Student: The target is a DUF4166 domain-containing protein from Sphaerisporangium: MSDEAYAWMCRFHLGDETVSGIGVLEVLRGPGPLGRLACAVLGFPRTCTAVPARVTVRRSPGEGQGRVVERWERTIGARRLVSVQSREGERGWERHGPLEIRTRTVASPGEVDVVQVGAVLRMGGREIPLPEPLAPRVFAHAWVEAGDRDRRPPRFHVAVRVTVPVVGVLISYRGHLREERPERRHAGGPGAAAREVREPREGR

The starting design is an 82-residue minibinder: DEERAVRRFLRDYFRRFGFREDYFGRFGQRGYINFDQFPDRLVVYVVLKRDRDYRTIRRALERLKRSLERRYPRVRIVIVRA

Backbone model:
């Protein structure tokens, strides 16, 4: 029997086609005042036990062979977060102003992890690595459970944690995302994808 | 419990390679280990910052990973190059 939940999780994280997931997330902001301020400025959602969420990853070919540009559109409760990133296989790059976050995506049986491996500032044509205590760290873990194998539509569980070492936890969230199949539509329909205000949020 | 024992073991093992837990490298040069408890697993992220270290110790780390994951099914070790 094929594992449709695992296939869905891999299409979401490593695929080259547009995907959309819907579900429910628990959101926890970190306890510190600096973290709360950062979350407010970045537009991150407030602490909530359960909040509806939709995540759409719109994909298009990037510059160069094998590169994919991804537009991550997250609606978490009343908050909309839009980010753009590039991916080349398991390697990812996301820009937030001068900040570039670098990631690796690792898939194994039943699991996918997105691991931040670097953060640099790009200023004046220069690339300056961030000191480790000030660098944001993003770790995302996705998995499937036995109960997910036979679900229609397929779903996976996800947990994400964002920290800065000298600040502590900024935000974490967890929940599940099931596949949202798009309605069949005409090519190039009117009002192409709306532009949203960009947020400096690490992609998953 | 077993997750605490694995955490202590890995912390001691990687200390001799100059790695630090919780995102702090004393000198920031070799890499770091991050332990995150998730609902299904304790995930240990091992990030190697130097290509030479990755090439040199990766095989030994992969053997260790397989051994520990077999012994402790709720532990997952993720090894990556920065």
């Amino acid at each position: 029997m094929s594992d449709e939940a695992y296939a869905w999780m891999c299409r979401f994280h490593l695929g080259d086609e547009t995907v959309s997931g819907i579900g429910v997330l628990e959101v926890l902001r970190g306890p510190g005042p600096l973290g709360r301020l950062a979350c407010a400025v970045l537009g991150f959602p407030r602490t909530c036990t359960a909040v509806p969420a939709r995540v759409t990853v719109r994909r298009s070919p990037g510059e160069g062979q094998g590169r994919v540009v991804e537009r991550w559109e997250r609606t978490i409760g009343a908050r909309r977060l839009v980010s753009v990133q590039s991916r080349e296989g398991e390697r990812g790059w996301e820009r937030h102003g001068p900040l570039e976050i670098r990631t690796r995506t690792v898939a194994s049986p039943g699991e996918v992890d997105v691991v931040q491996v670097g953060a640099v500032l790009r200023m004046g044509g220069r690339e300056i690595p961030l000191p480790e205590p000030l660098a944001p760290r993003v770790f995302a873990h996705a998995w499937v459970e036995a109960g997910d194998r036979d679900r229609r539509p397929p779903r996976f569980h996800v947990a994400v944690r964002v920290t800065v070492p000298v600040v502590g936890v900024l935000i974490s969230y967890r929940g599940h995302l099931r596949e949202e199949r798009p309605e069949r539509r005409h090519a190039g329909g009117p009002g192409a994808a709306a532009r949203e205000v960009r947020e400096p949020r690490e992609g998953r | 419990d077993e997750e605490r024992a694995v955490r202590r073991f890995l912390r001691d093992y990687f200390r001799r390679f100059g790695f630090r837990e919780d995102y702090f490298g004393r000198f920031g040069q070799r890499g770091y280990i991050n332990f995150d408890q998730f609902p299904d697993r304790l995930v240990v992220y091992v990030v190697l910052k130097r290509d030479r270290d990755y090439r040199t110790i990766r095989r030994a780390l992969e053997r260790l990973k397989r051994s520990l994951e077999r012994r402790y099914p709720r532990v997952r070790i993720v090894i990556v190059r920065a």

How does it sit?

Tutor: The structures are computed, and every binding outcome is a prediction from a modeled interface, not a measurement. The binder lays its strands across the target's strands. Binder Y45, V78 and V80 cover a nonpolar patch of target V106, V115, V117 and F139, while binder F38 rests on target H141 and A159. Binder R41 and R76 face the acidic target residues E111 and D113.

Student: Binder Y45 hydrogen-bonds to target D113 and packs against V115 and F139, while R81's backbone bonds to target R104. True or false: Y45F/R81E weakens predicted binding.

Tutor: True, severely. The mutant has no reliable pose, so we keep the starting design. Phenylalanine lacks the hydroxyl that bonds to D113, a plausible cause, though R81E could contribute.

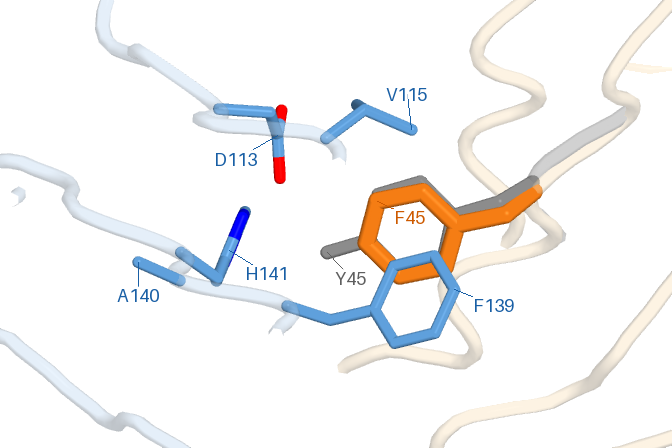
Y45F, overlaid on the earlier pose near D113, V115 and F139, with the old side chain gray, the new one orange and target residues blue. Only one of the repeated predictions is pictured each time, with dashes for its possible hydrogen bonds; the description keeps to bonds found in a majority of the models.

Student: Binder R76 bonds to target S108 and forms salt bridges with E111 and D113; F24 has no steady contact. Is predicted binding preserved in F24Q/R76F?

Tutor: No, it's reduced. The pose shifts, with Q24 against target A135 and F76 against E111 and H141. A ring cannot replace those salt bridges, which probably matters.

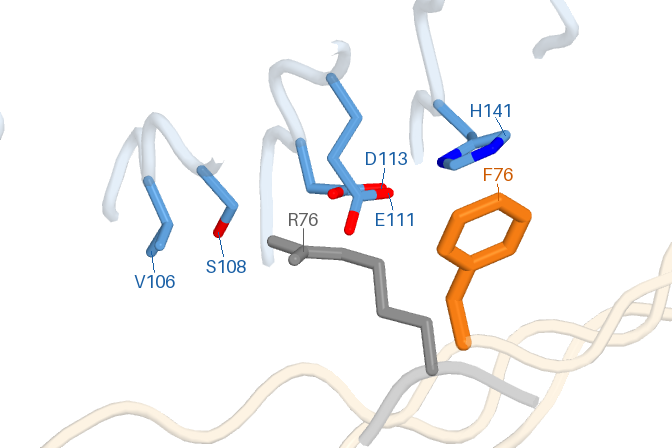
R76F beside target S108, E111, D113 and H141.

Student: Binder N34 touches target F139, D40 contacts H141 and W143, R81 has its backbone bond, and A82 grazes R104 and V117. Does N34W/D40F/R81H/A82Q damage the modeled interface?

Tutor: Yes, binding likely suffers. W34 still touches F139 and Q82 bonds to V117's backbone, but F40 has no lasting contact and H81 only brushes the target. Losing the hydrogen bonds to H141 and R104 may outweigh the gain.

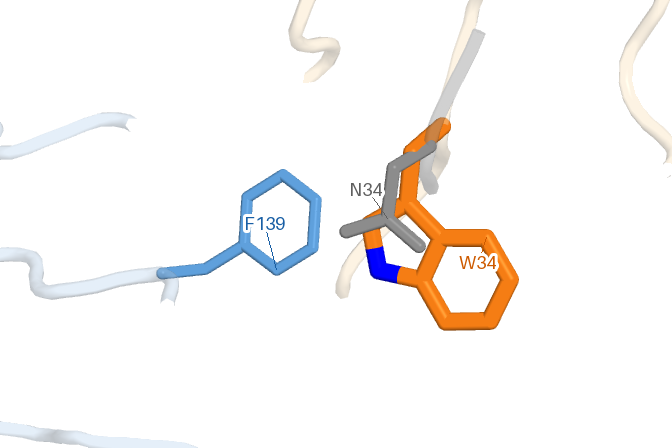
N34W beside target F139.

Student: Next is D22W/F38P/R41W/A82L. Binder F38 lies on target H141 and A159, R41 pairs with E111, and D22 and A82 touch little. Does predicted affinity go up or down?

Tutor: Far down, with no dependable pose. Proline removes an aromatic contact and tends to disrupt strands, while R41W removes a salt bridge. Either could be responsible.

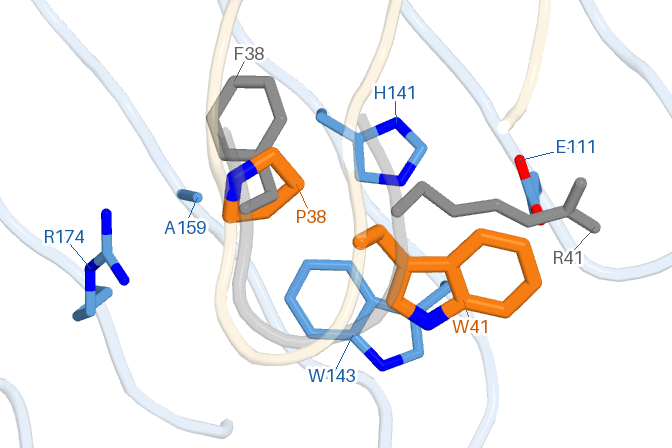
F38P and R41W near target E111, H141, W143 and A159.

Student: True or false: Y23F/R76M lowers predicted affinity. Binder Y23 has no steady partner, and R76 holds target S108, E111 and D113.

Tutor: True, it becomes weaker. F23 stays uninvolved, and M76 merely packs against E111. Methionine is long but uncharged, so this site seems to want a positive charge.

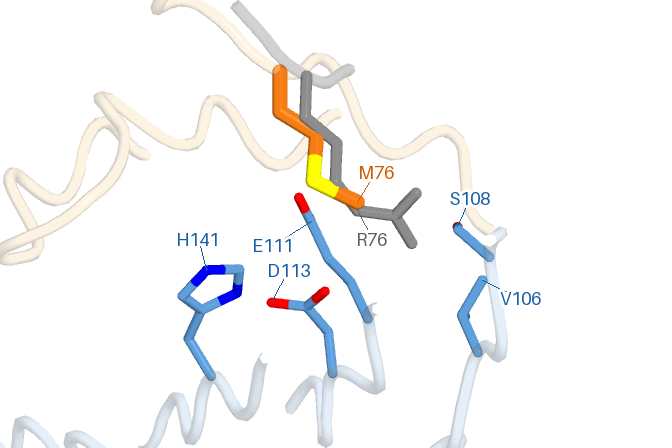
R76M beside target S108, E111 and D113.

Student: Binder D36 forms a salt bridge with target R161, and Y45 contacts D113, V115 and F139. Does modeled binding survive D36N/Y45W?

Tutor: It's reduced. W45 keeps tyrosine's partners, including the hydrogen bond, and N36 hydrogen-bonds to R161. The lost charge pair or the bulkier ring might cost something, but the contacts don't settle it.

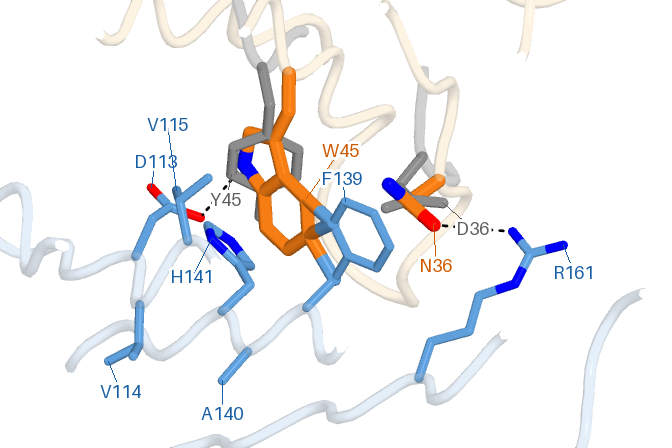
D36N and Y45W near target D113, V115, F139 and R161.

Student: Binder R26 and Q37 lack steady contacts, F38 sits on target H141 and A159, and P39 on W143. Can you tell me whether R26G/Q37W/F38W/P39D harms the predicted interface?

Tutor: No, it likely benefits binding, and this becomes the working design. W38 extends its packing to target R161, and D39 forms a salt bridge with R174. G26 and W37 only graze the target, and binder D40 no longer sits near the like charge of E111. Broader packing and better charge matching may both help, though no mutation is isolated.

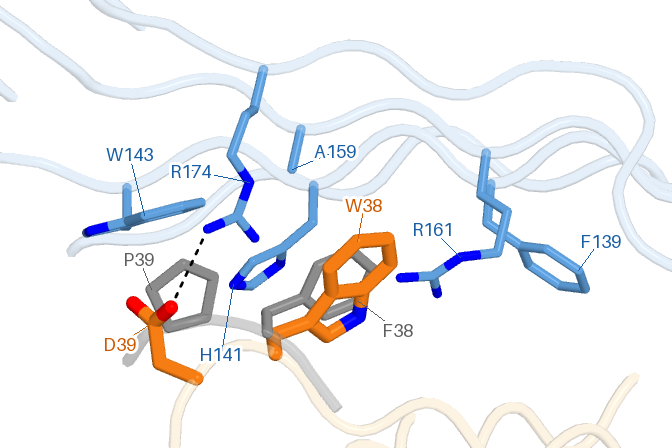
F38W and P39D among target H141, A159, R161 and R174.

Student: Now F27L/Y32S/D36Q/R76K. Binder F27 has no steady contact, Y32 touches target Q116, R137 and F139, D36 pairs with R161, and R76 holds S108, E111 and D113. Which way does predicted affinity move?

Tutor: Up, so all four join the working design. K76 keeps arginine's partners, while Q36 bonds to R161 and packs against F139. Neither L27 nor S32 engages the target, but binder D22, Y23 and F24 now reach R137, E132 and Q116, respectively. Perhaps removing bulky rings lets that loop settle differently.

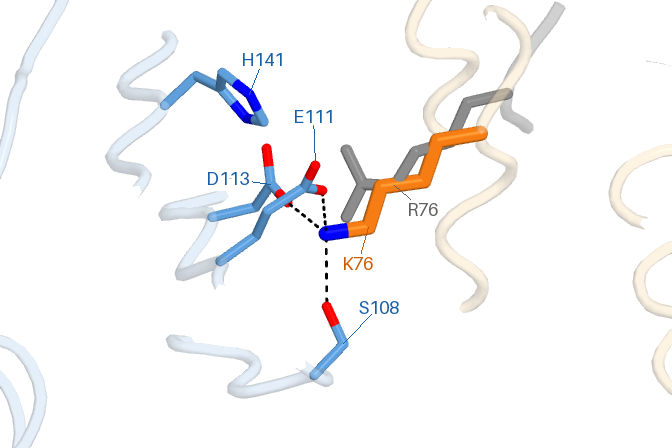
R76K beside target S108, E111 and D113.

Student: Binder K76 bridges to target E111 and D113, and V78 packs against V106 and D113. True or false: K76E/V78F makes a weaker binder in the predictions.

Tutor: True, much weaker, and no convincing pose emerges. Glutamate would face acidic residues, so repulsion is a likely cause. Phenylalanine may also crowd valine's space.

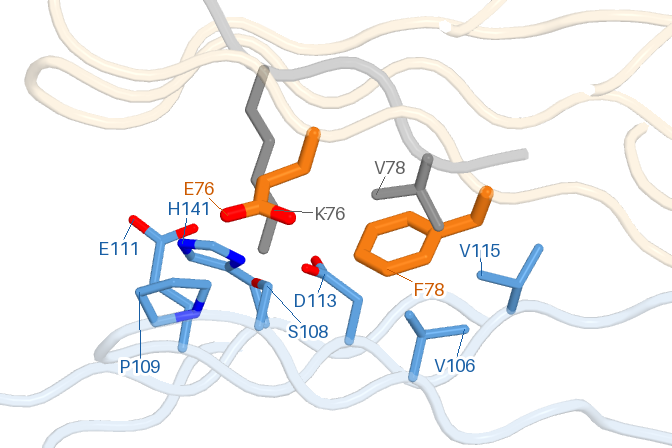
K76E and V78F, overlaid on the earlier pose near target V106, E111 and D113.

Student: Binder D22 and R81 make backbone bonds to target R137 and R104; R20 and L61 have no steady contact. Is predicted binding preserved in R20P/D22S/L61V/R81Q?

Tutor: Yes, essentially preserved, and the working design stays. Q81 keeps the backbone bond, while P20, S22 and V61 don't engage. Binder Y23 and F24 lose contacts as L27 gains E132 and R137, possibly an even trade.

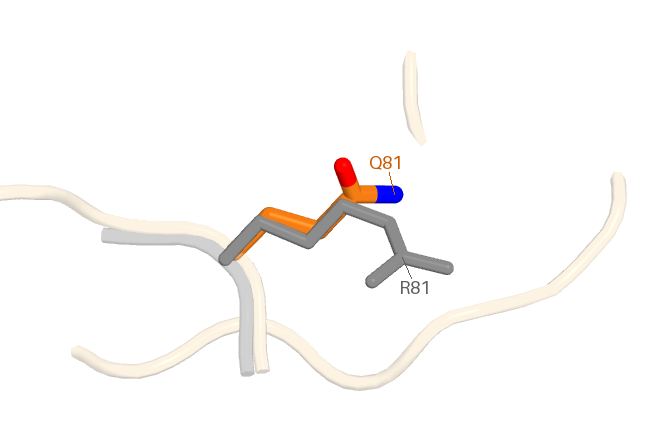
R81Q, with no target residue close enough to be drawn.

Student: Those same backbone bonds, to target R137 and R104, belong to the residues changed in D22E/R81L. Does that damage the modeled interface?

Tutor: Yes, binding likely suffers badly. The pose shifts: E22 lies near the like-charged target E132, and L81 just brushes V106. Both backbone bonds disappear, and binder W38 leaves F139 and H141. That displacement may explain the drop, but I can't tell which mutation drives it.

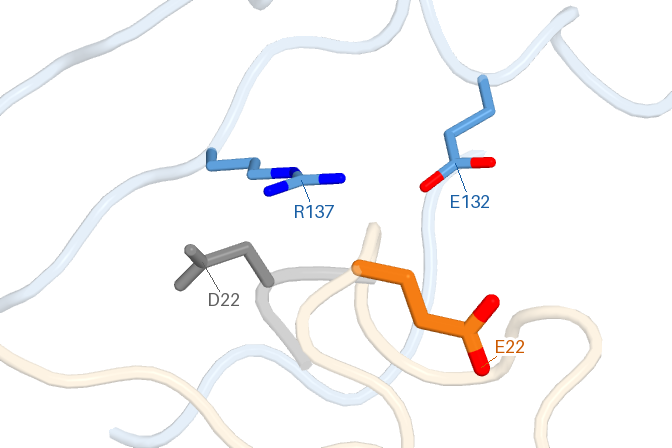
D22E near target E132 and R137.

Student: Binder Y23 packs against target E132, and R41 pairs with E111. What's your opinion of Y23H/R41W: predicted affinity up or down?

Tutor: Sharply down. Neither new residue holds a contact, and binder Y45 loses its hold on D113. The binder seems to come loose from the acidic patch, plausibly for want of R41's charge, though Y23H could share the blame.

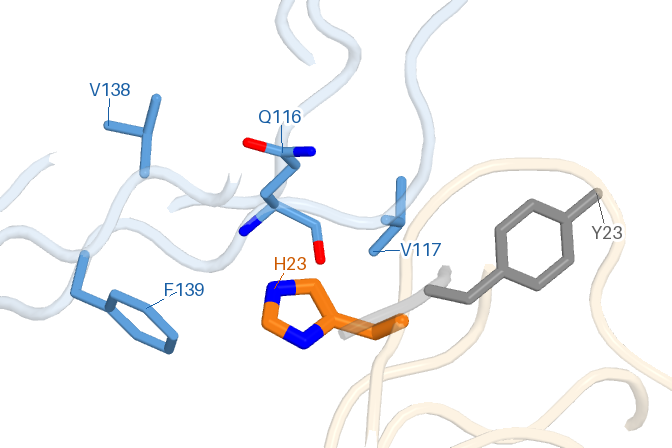
Y23H near target Q116, V117 and F139, with the old binder overlaid on the new pose.

Student: True or false: D22E/R81D weakens predicted binding. Again, the old residues bond through their backbones to target R137 and R104.

Tutor: False; it barely shifts, and we keep the working design. E22 is still near E132 but forms a salt bridge with R137, and D81 retains the backbone bond. So D22E can be tolerated, which points to R81L, or that particular combination, for the earlier drop.

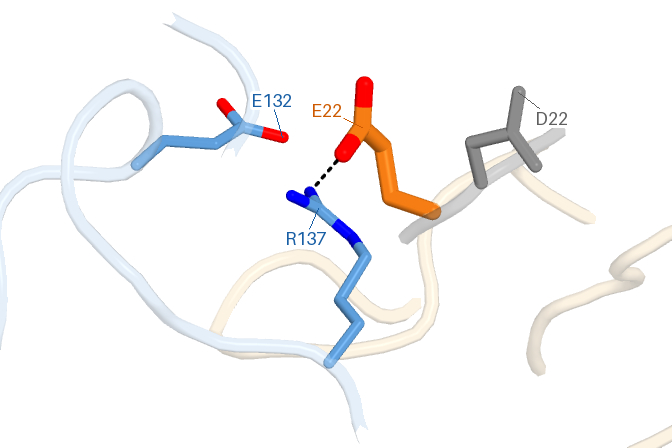
D22E near target E132 and R137, with the old binder overlaid on the new pose.

Student: Binder Q36 packs against target F139 and bonds to R161, while R50 has no steady contact. Does Q36R/R50P preserve predicted binding?

Tutor: It's preserved and improved, so both enter the working design. R36 still packs against F139 but brings a like charge near R161, and P50 has no steady contact. Proline might stiffen its loop, but the contacts don't explain the gain.

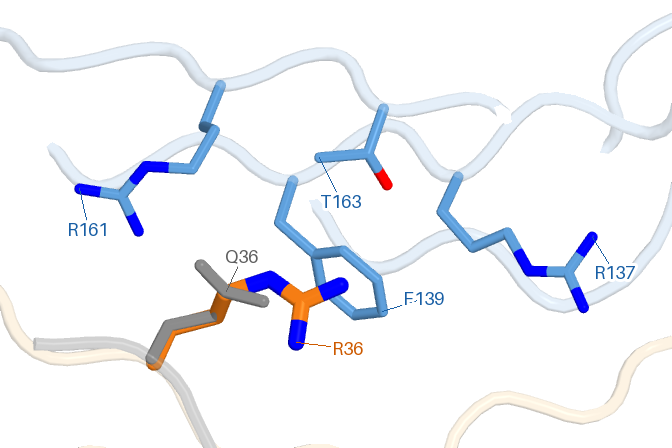
Q36R near target R137, F139 and R161.

Student: Binder R41 pairs with target E111, and Y45 bonds to D113 while covering V115 and F139. Would R41L/Y45F hurt the modeled interface?

Tutor: Yes, binding likely suffers greatly, and there is no trustworthy pose. Both mutations remove polar groups facing the acidic patch, which nonpolar side chains probably cannot satisfy.

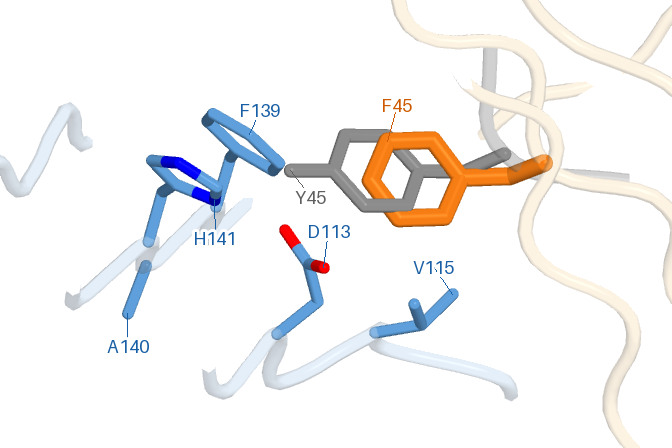
Y45F beside target D113, V115 and F139.

Student: Binder D22's backbone bonds to target R137, and N34 rests on F139. Does D22K/N34E push predicted affinity up or down?

Tutor: Down, by a lot. K22 keeps the backbone bond and adds one to Q116, while E34 stays on F139 and pairs with R137. However, binder Y23 loses E132, and F24 loses Q116 and V117. That loop packing may be worth more than the new polar contacts.

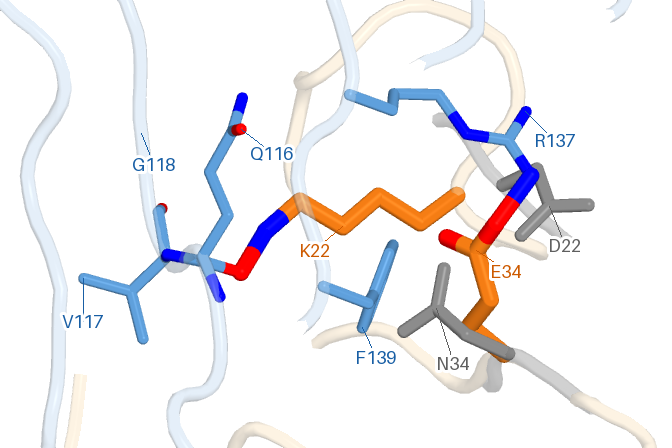
D22K and N34E near target Q116, V117, R137 and F139.

Student: Which design is best overall?

Tutor: The working design that took in Q36R/R50P. It is predicted to bind far better than the start, with a confidently modeled interface: DEERAVRRFLRDYFRRFGFREDYFGGLGQRGSINFRWWDDRLVVYVVLKPDRDYRTIRRALERLKRSLERRYPRVKIVIVRA

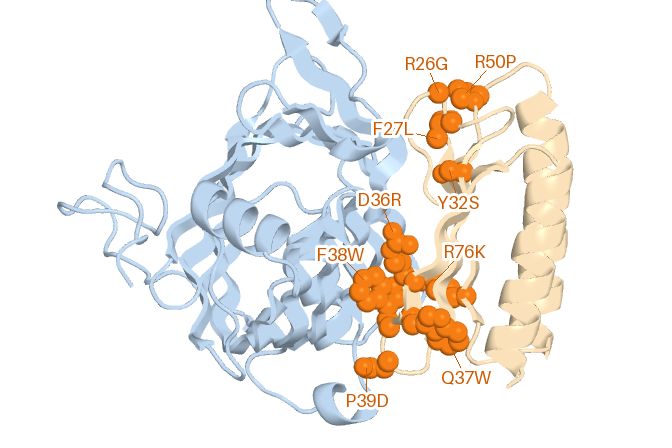
The final complex, with the target pale blue, the binder pale orange and side chains that differ from the start as orange spheres.

Student: What does this target want from a binder?

Tutor: The predictions favor positive side chains at binder 41 and 76, facing target E111 and D113, and tyrosine at 45, which bonds to D113 while covering V115 and F139. They favor tryptophan at 38, over H141, A159 and R161, together with aspartate at 39 opposite R174. Valines at 47, 78 and 80 meet the nonpolar patch, and aromatic residues at 23 and 24 pack around E132 and Q116. Position 81 works through its backbone bond to R104, with arginine, glutamine or aspartate, and 36 need not be acidic.

They disfavor nonpolar replacements at 41 or 76, glutamate at 76, losing the hydrogen-bond donor at 45, proline at 38, and changes that dislodge W38. Since the mutations always come in groups, these preferences remain inferences.